An arginine at the end of a helix is our landmark on today's target, a heavy-metal-associated domain-containing protein from Pseudomonadota. Facing it is a nanobody, which we follow one mutation at a time. Every structure and binding outcome here is a computational estimate, and none has been measured.

Here is the target: MKTPQANIVVDVRQALSPQTGVELVNELVRELGVSRAWISPRTSRLVLVDFDPRQTDTQHILHTVTARGFDACLVGM

And here is the starting nanobody: QVQLQESGGGLVQAGGSLRLSCKASGILLRTHVVTWYRQAPGKERELVALILPSGFTVTVDSVKGRFTISRDNVQNTVYLEMNNLKPEDTAVYYCNAYDKRLRRDYWGQGTQVTVSS

We number each chain sequentially, without an antibody scheme, which makes our arginine target R30. Its helix also presents P18, V22, V25, N26 and V29. From there the target runs through a loop, E31 to V34, into a strand, S35 to A37. The nanobody's framework lies along the helix, CDR2 spans helix and strand, and CDR3 meets R30 and the loop. Each mutation is made in the running best, initially the starting nanobody.

## Mutant 1: N96D

We begin in CDR3 with N96D, and predicted binding is about the same. The asparagine's hydrogen bond to target R30 becomes a salt bridge. Binder D105 already pairs with that arginine, so perhaps a second negative charge has little to add. We keep N96.

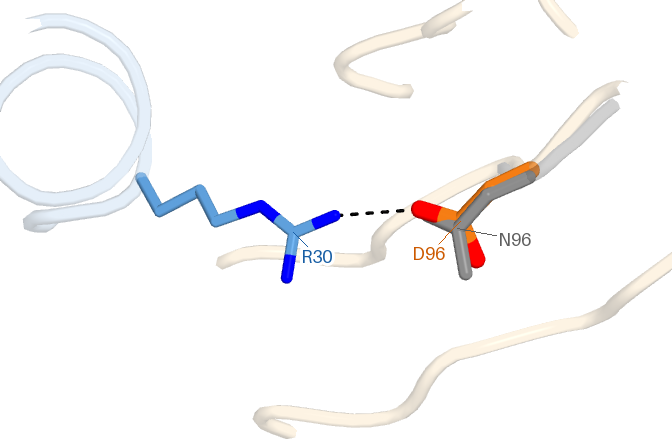
N96D beside target R30, with the old side chain in gray, the new one in orange and the target in blue. Only one of the repeated predictions is pictured each time, with dashes for its possible hydrogen bonds; the text follows the consensus of the predictions, so the two can differ.

## Mutant 2: K100I

K100I, also in CDR3, is predicted to diminish binding sharply. The lysine hydrogen-bonds to the backbone of target V29 and V34 while lying against R30 and L32. Isoleucine's short, branched side chain cannot donate such bonds, a plausible cause, although the mutant gives no reliable pose to inspect.

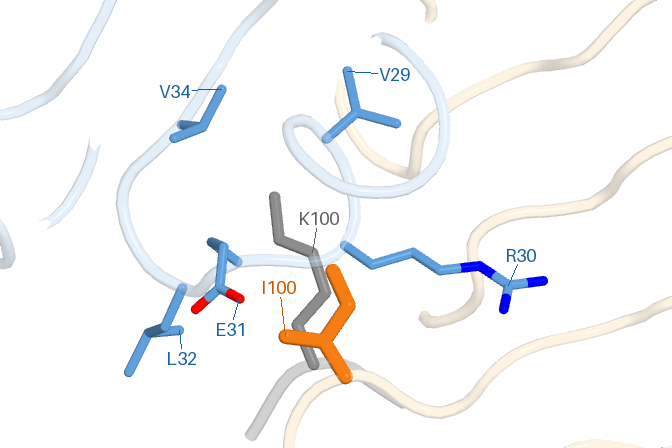
K100I with target V29, R30, E31, L32 and V34.

## Mutant 3: T35Y

In CDR1, T35Y leaves predicted binding essentially unchanged. The threonine only grazes target N26 and R30, whereas tyrosine hydrogen-bonds to both. Other contacts appear along the target's loop and strand, but binder Y37, L47 and V58 each lose one with the helix. The gains and losses may simply cancel.

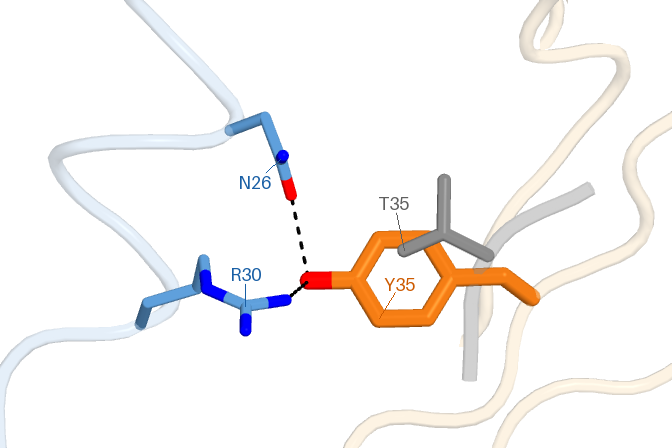
T35Y with target N26 and R30.

## Mutant 4: V33F

Predicted binding is far weaker with V33F, another CDR1 mutation. The valine makes only glancing contact with target N26 and V29, and the mutant cannot be placed with confidence. A light contact need not mean spare room, and the ring may crowd the helix.

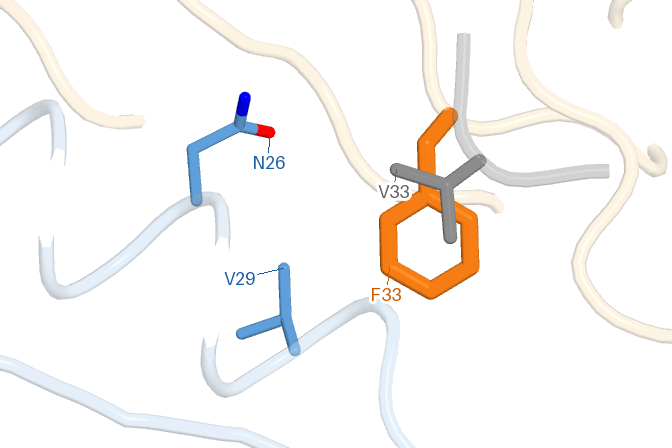
V33F with target N26 and V29.

## Mutant 5: F56N

Moving to CDR2, F56N makes little difference to predicted binding. The ring rests against target R36 and A37, while asparagine finds no lasting partner, and binder L50 and V58 each lose a helix contact. The contacts don't explain why this is tolerated. F56 stays.

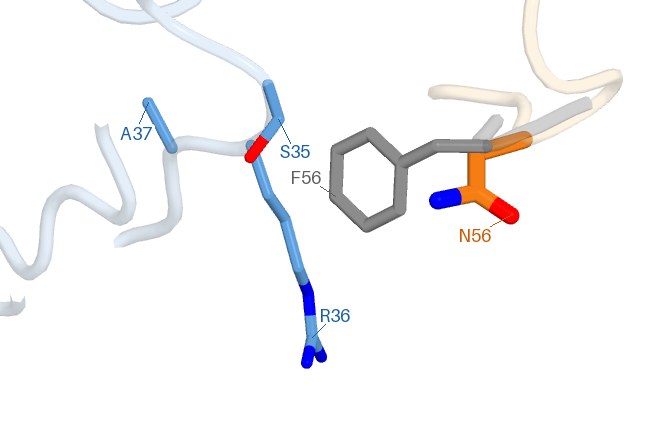
F56N beside target S35, R36 and A37.

## Mutant 6: Y98E

With Y98E in CDR3, predicted binding holds level. Tyrosine's packing against target R30 gives way to a salt bridge. Some contacts form elsewhere, but the framework loses others with target V22 and N26. This looks like an even trade, and the starting nanobody remains the running best.

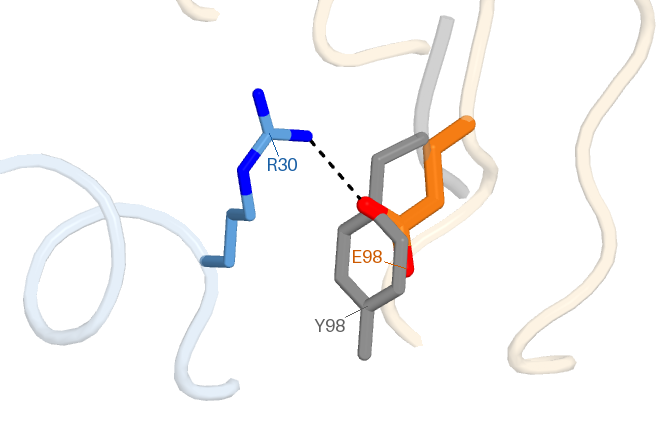
Y98E beside target R30.

## Mutant 7: K100R

K100R is predicted to boost binding. Arginine keeps lysine's packing and its hydrogen bonds to the backbone of target V29 and V34, and adds one to the backbone of E31. Its broad guanidinium group can donate in several directions, which probably suits the loop's carbonyls. Although some framework contact with target P18 and V22 is lost, this becomes the running best.

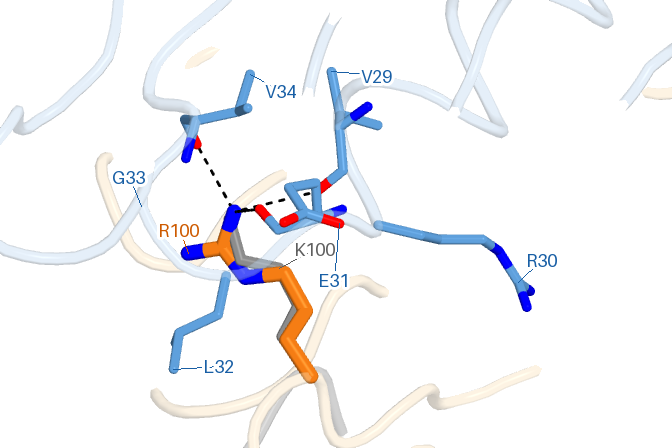
K100R with target residues V29 through V34.

## Mutant 8: S54G

Predicted binding is stronger with S54G in CDR2. The serine merely brushes target S35, and glycine has no stable target contact, so the contacts offer no explanation. Glycine might let the CDR2 turn adopt a more comfortable shape. We carry S54G forward with K100R.

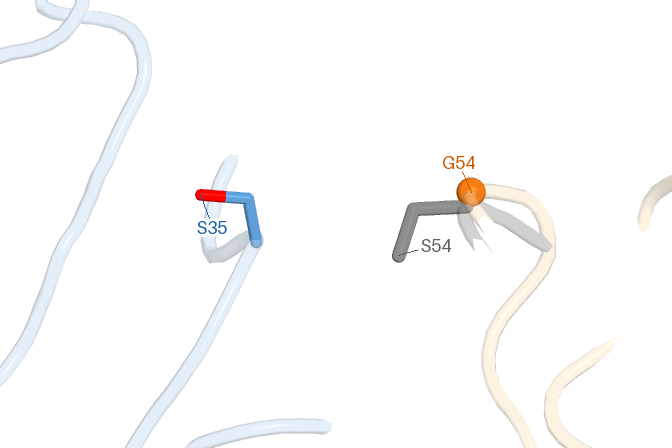
S54G beside target S35.

## Mutant 9: R100K

R100K restores the lysine, now with G54 present, and predicted binding is weaker. The hydrogen bond to the backbone of target E31 disappears, while those to V29 and V34 survive. That supports the idea that arginine's additional bond matters, and we keep R100.

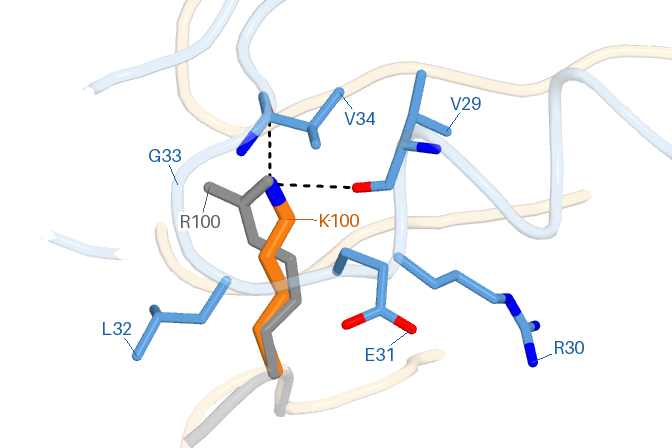
R100K with target residues V29 through V34.

## Mutant 10: Y98F

Y98F has no appreciable effect on predicted binding. Phenylalanine lies against target R30 as tyrosine does, and binder R103 picks up a hydrogen bond to that arginine's backbone. The hydroxyl seems dispensable, but the running best retains Y98.

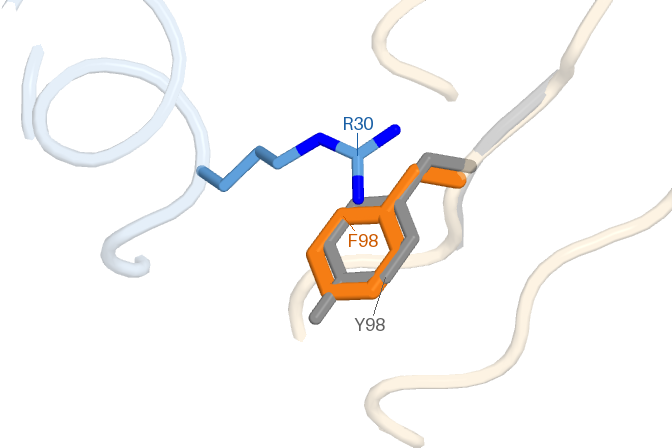
Y98F beside target R30.

## Mutant 11: R100Y

With R100Y, predicted binding is much weaker. In place of arginine's three backbone partners on the target, we have no trustworthy pose. Tyrosine is large, but a rigid ring with one hydroxyl is probably a poor substitute for a flexible chain tipped with several donors.

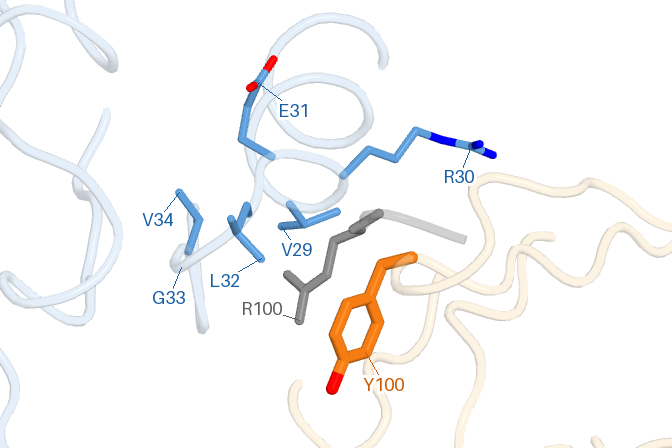
R100Y with target residues V29 through V34.

## Mutant 12: Y98S

Y98S is predicted to diminish binding. Serine hardly reaches target R30, and binder D105 loses its salt bridge to that residue. Binder T35 and Y37 gain hydrogen bonds to the arginine, apparently without making up the loss. The ring may help hold it in position.

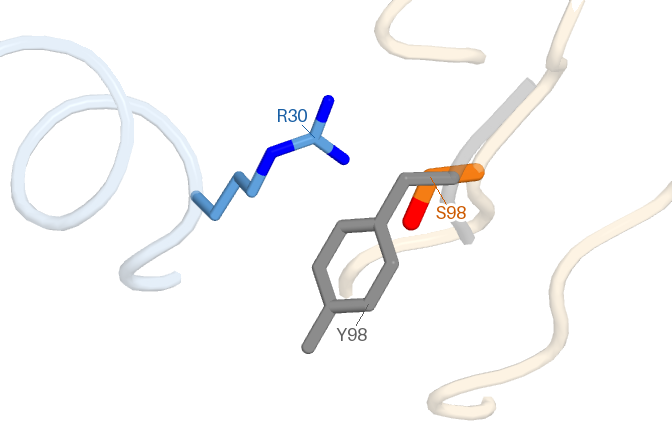
Y98S beside target R30.

## Mutant 13: R100Q

For R100Q, predicted binding comes out weaker. Glutamine still lies against target R30 and L32 and bonds to the backbone of V29 and E31, but it misses V34 and carries no charge. Lysine and glutamine each reach two of arginine's three backbone partners, which suggests that the advantage lies in reaching them all.

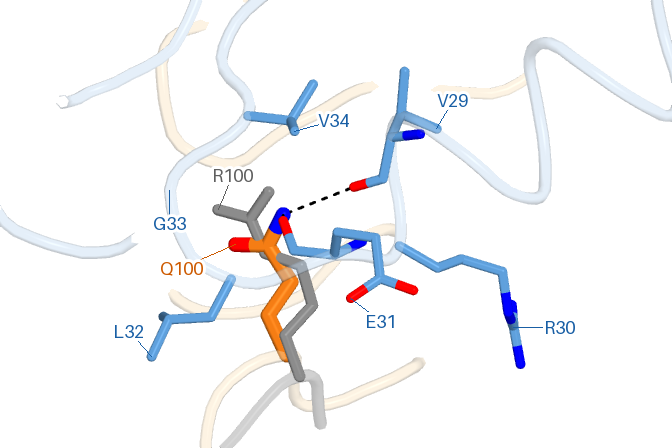
R100Q with target residues V29 through V34.

## Mutant 14: L50S

Back in CDR2, L50S makes predicted binding stronger. Leucine sits against target N26 and V29, whereas serine hydrogen-bonds to N26. Binder Y37 gives up its own bond to that asparagine, and binder V58 gains contact with target V25 and V29. A small polar side chain may both satisfy the amide and let its neighbor settle onto the helix. L50S joins S54G and K100R in the running best.

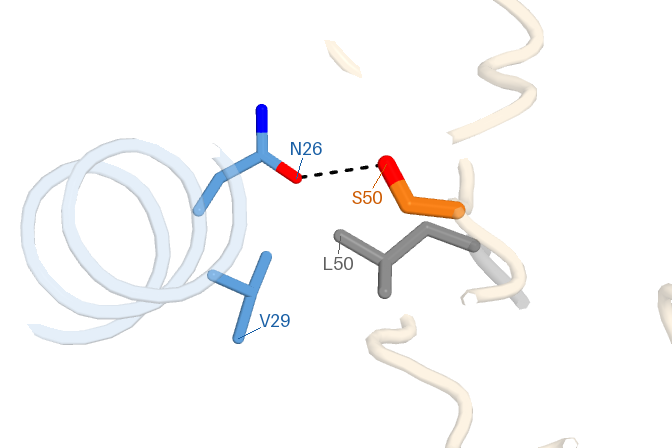
L50S with target N26 and V29.

## Mutant 15: D105W

D105W, in CDR3, is predicted to diminish binding. The aspartate's salt bridge with target R30 is gone, and tryptophan only skims the arginine. Binder T35, Y37 and N96 all gain hydrogen bonds to it, yet these seem not to replace a polar partner at position 105.

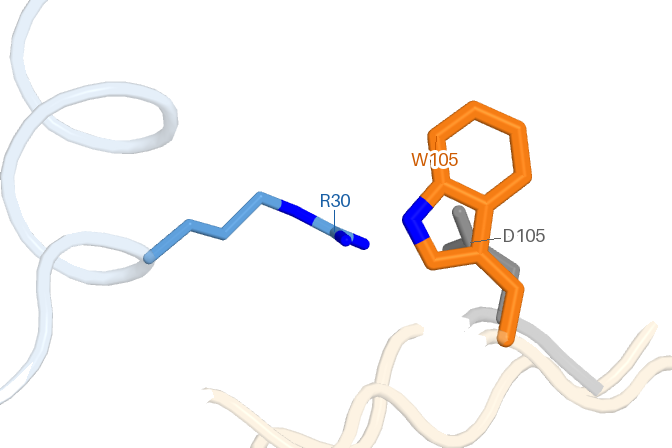
D105W beside target R30.

## Mutant 16: L52F

With L52F in CDR2, predicted binding is far weaker. Leucine nestles against target V29 and S35, and no dependable pose emerges for the mutant. Both side chains are hydrophobic, so the likely difficulty is fitting a wider, stiffer ring between helix and strand.

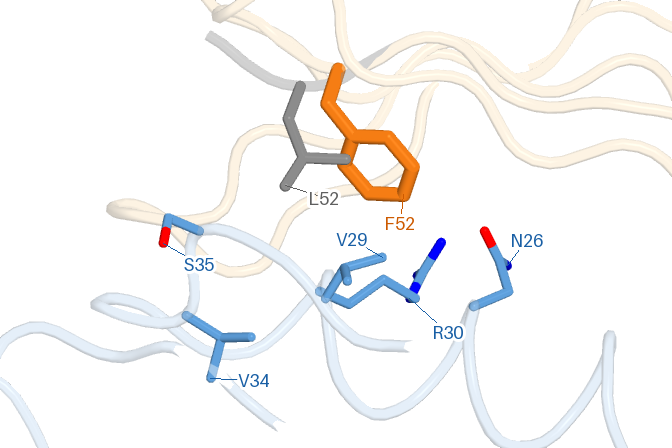
L52F with target N26, V29, R30, V34 and S35.

## Mutant 17: D105N

D105N leaves predicted binding roughly where it is. The salt bridge to target R30 becomes a hydrogen bond. Set beside the tryptophan mutant, this suggests that a compact polar partner matters more here than the charge itself. We keep D105.

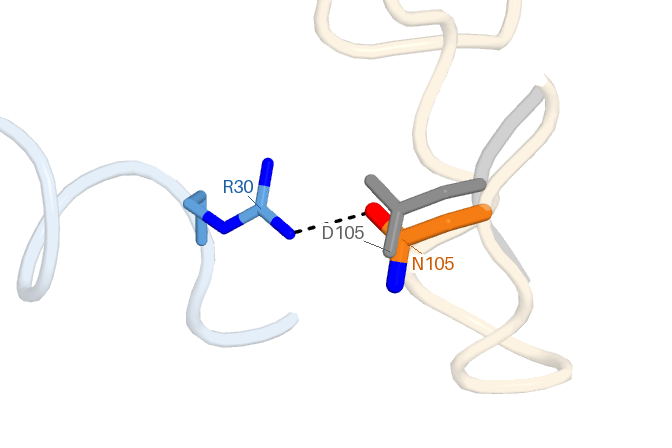
D105N beside target R30.

## Mutant 18: Y98V

Y98V is predicted to diminish binding greatly. It removes the ring that lies against target R30, and the resulting complex is too uncertain to read. Tyrosine, phenylalanine and glutamate all engage that arginine, while valine, like serine, may be too short. Its branching near the backbone could add to the cost.

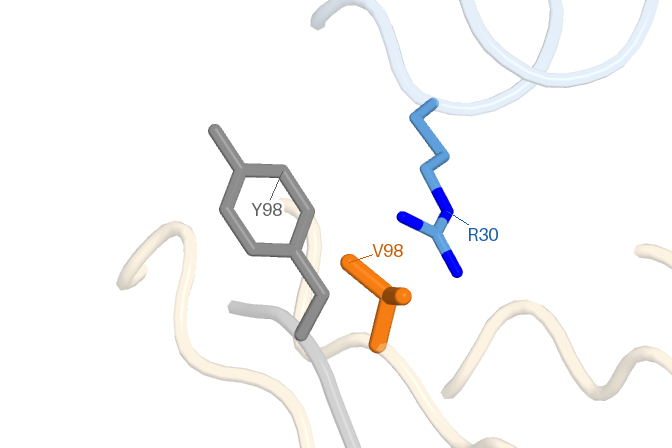
Y98V beside target R30.

## Mutant 19: F56Q

Predicted binding is weaker with F56Q in CDR2. In the running best, the ring touches target V29 as well as R36 and A37. Glutamine keeps the R36 contact and bonds to the backbone of A37, but misses V29, and binder L52 and V58 each lose a contact. Why is asparagine tolerated in the starting nanobody? Possibly the ring matters more now that it reaches the helix, though both the substitution and the background differ.

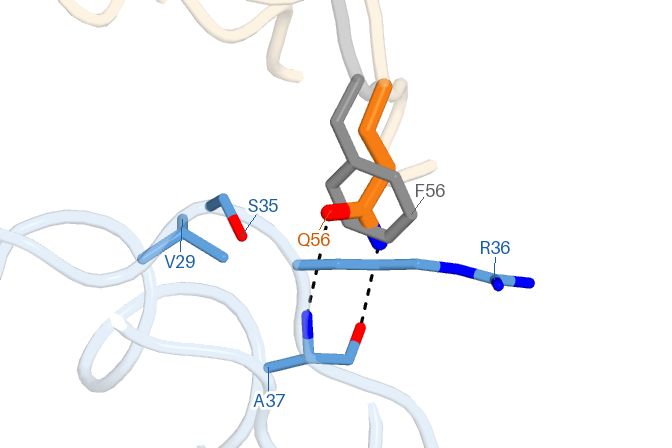
F56Q with target V29, S35, R36 and A37.

## The overall best

The best design carries L50S, S54G and K100R. Its predicted binding is far stronger than that of the starting nanobody, with moderate confidence in the modelled interface.

Here is its sequence: QVQLQESGGGLVQAGGSLRLSCKASGILLRTHVVTWYRQAPGKERELVASILPGGFTVTVDSVKGRFTISRDNVQNTVYLEMNNLKPEDTAVYYCNAYDRRLRRDYWGQGTQVTVSS

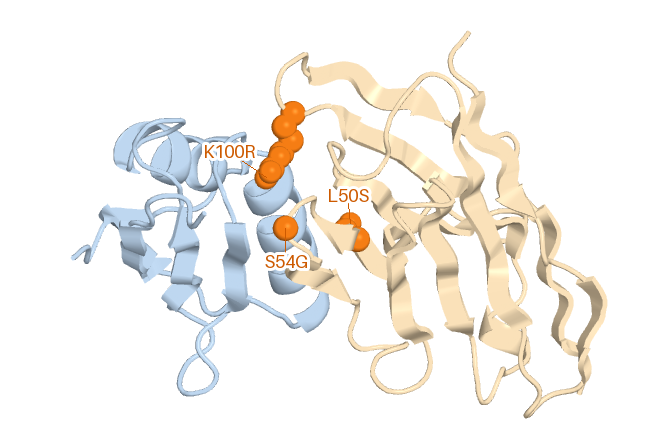
The whole final complex, with the target in pale blue, the binder in pale orange and the side chains changed from the start as orange spheres.

So what does this target want from a binder? At its loop, the predictions favor arginine at binder position 100, reaching the backbone of target V29, E31 and V34. Around target R30, they favor an aromatic ring at binder position 98, with glutamate comparable in the starting design, and a compact polar partner, aspartate or asparagine, at 105. Extra negative charge brings no predicted gain.

In CDR2, they favor a small hydrogen-bonding serine at 50 for target N26, leucine at 52, glycine at 54 and phenylalanine at 56. Binder L52, F56 and V58 form a hydrophobic cluster around target V29, while binder L47 and V60 cover target V22.

They argue against replacing binder R100, putting short side chains at 98, introducing glutamine at 56, or placing bulky rings at 33, 52 or 105.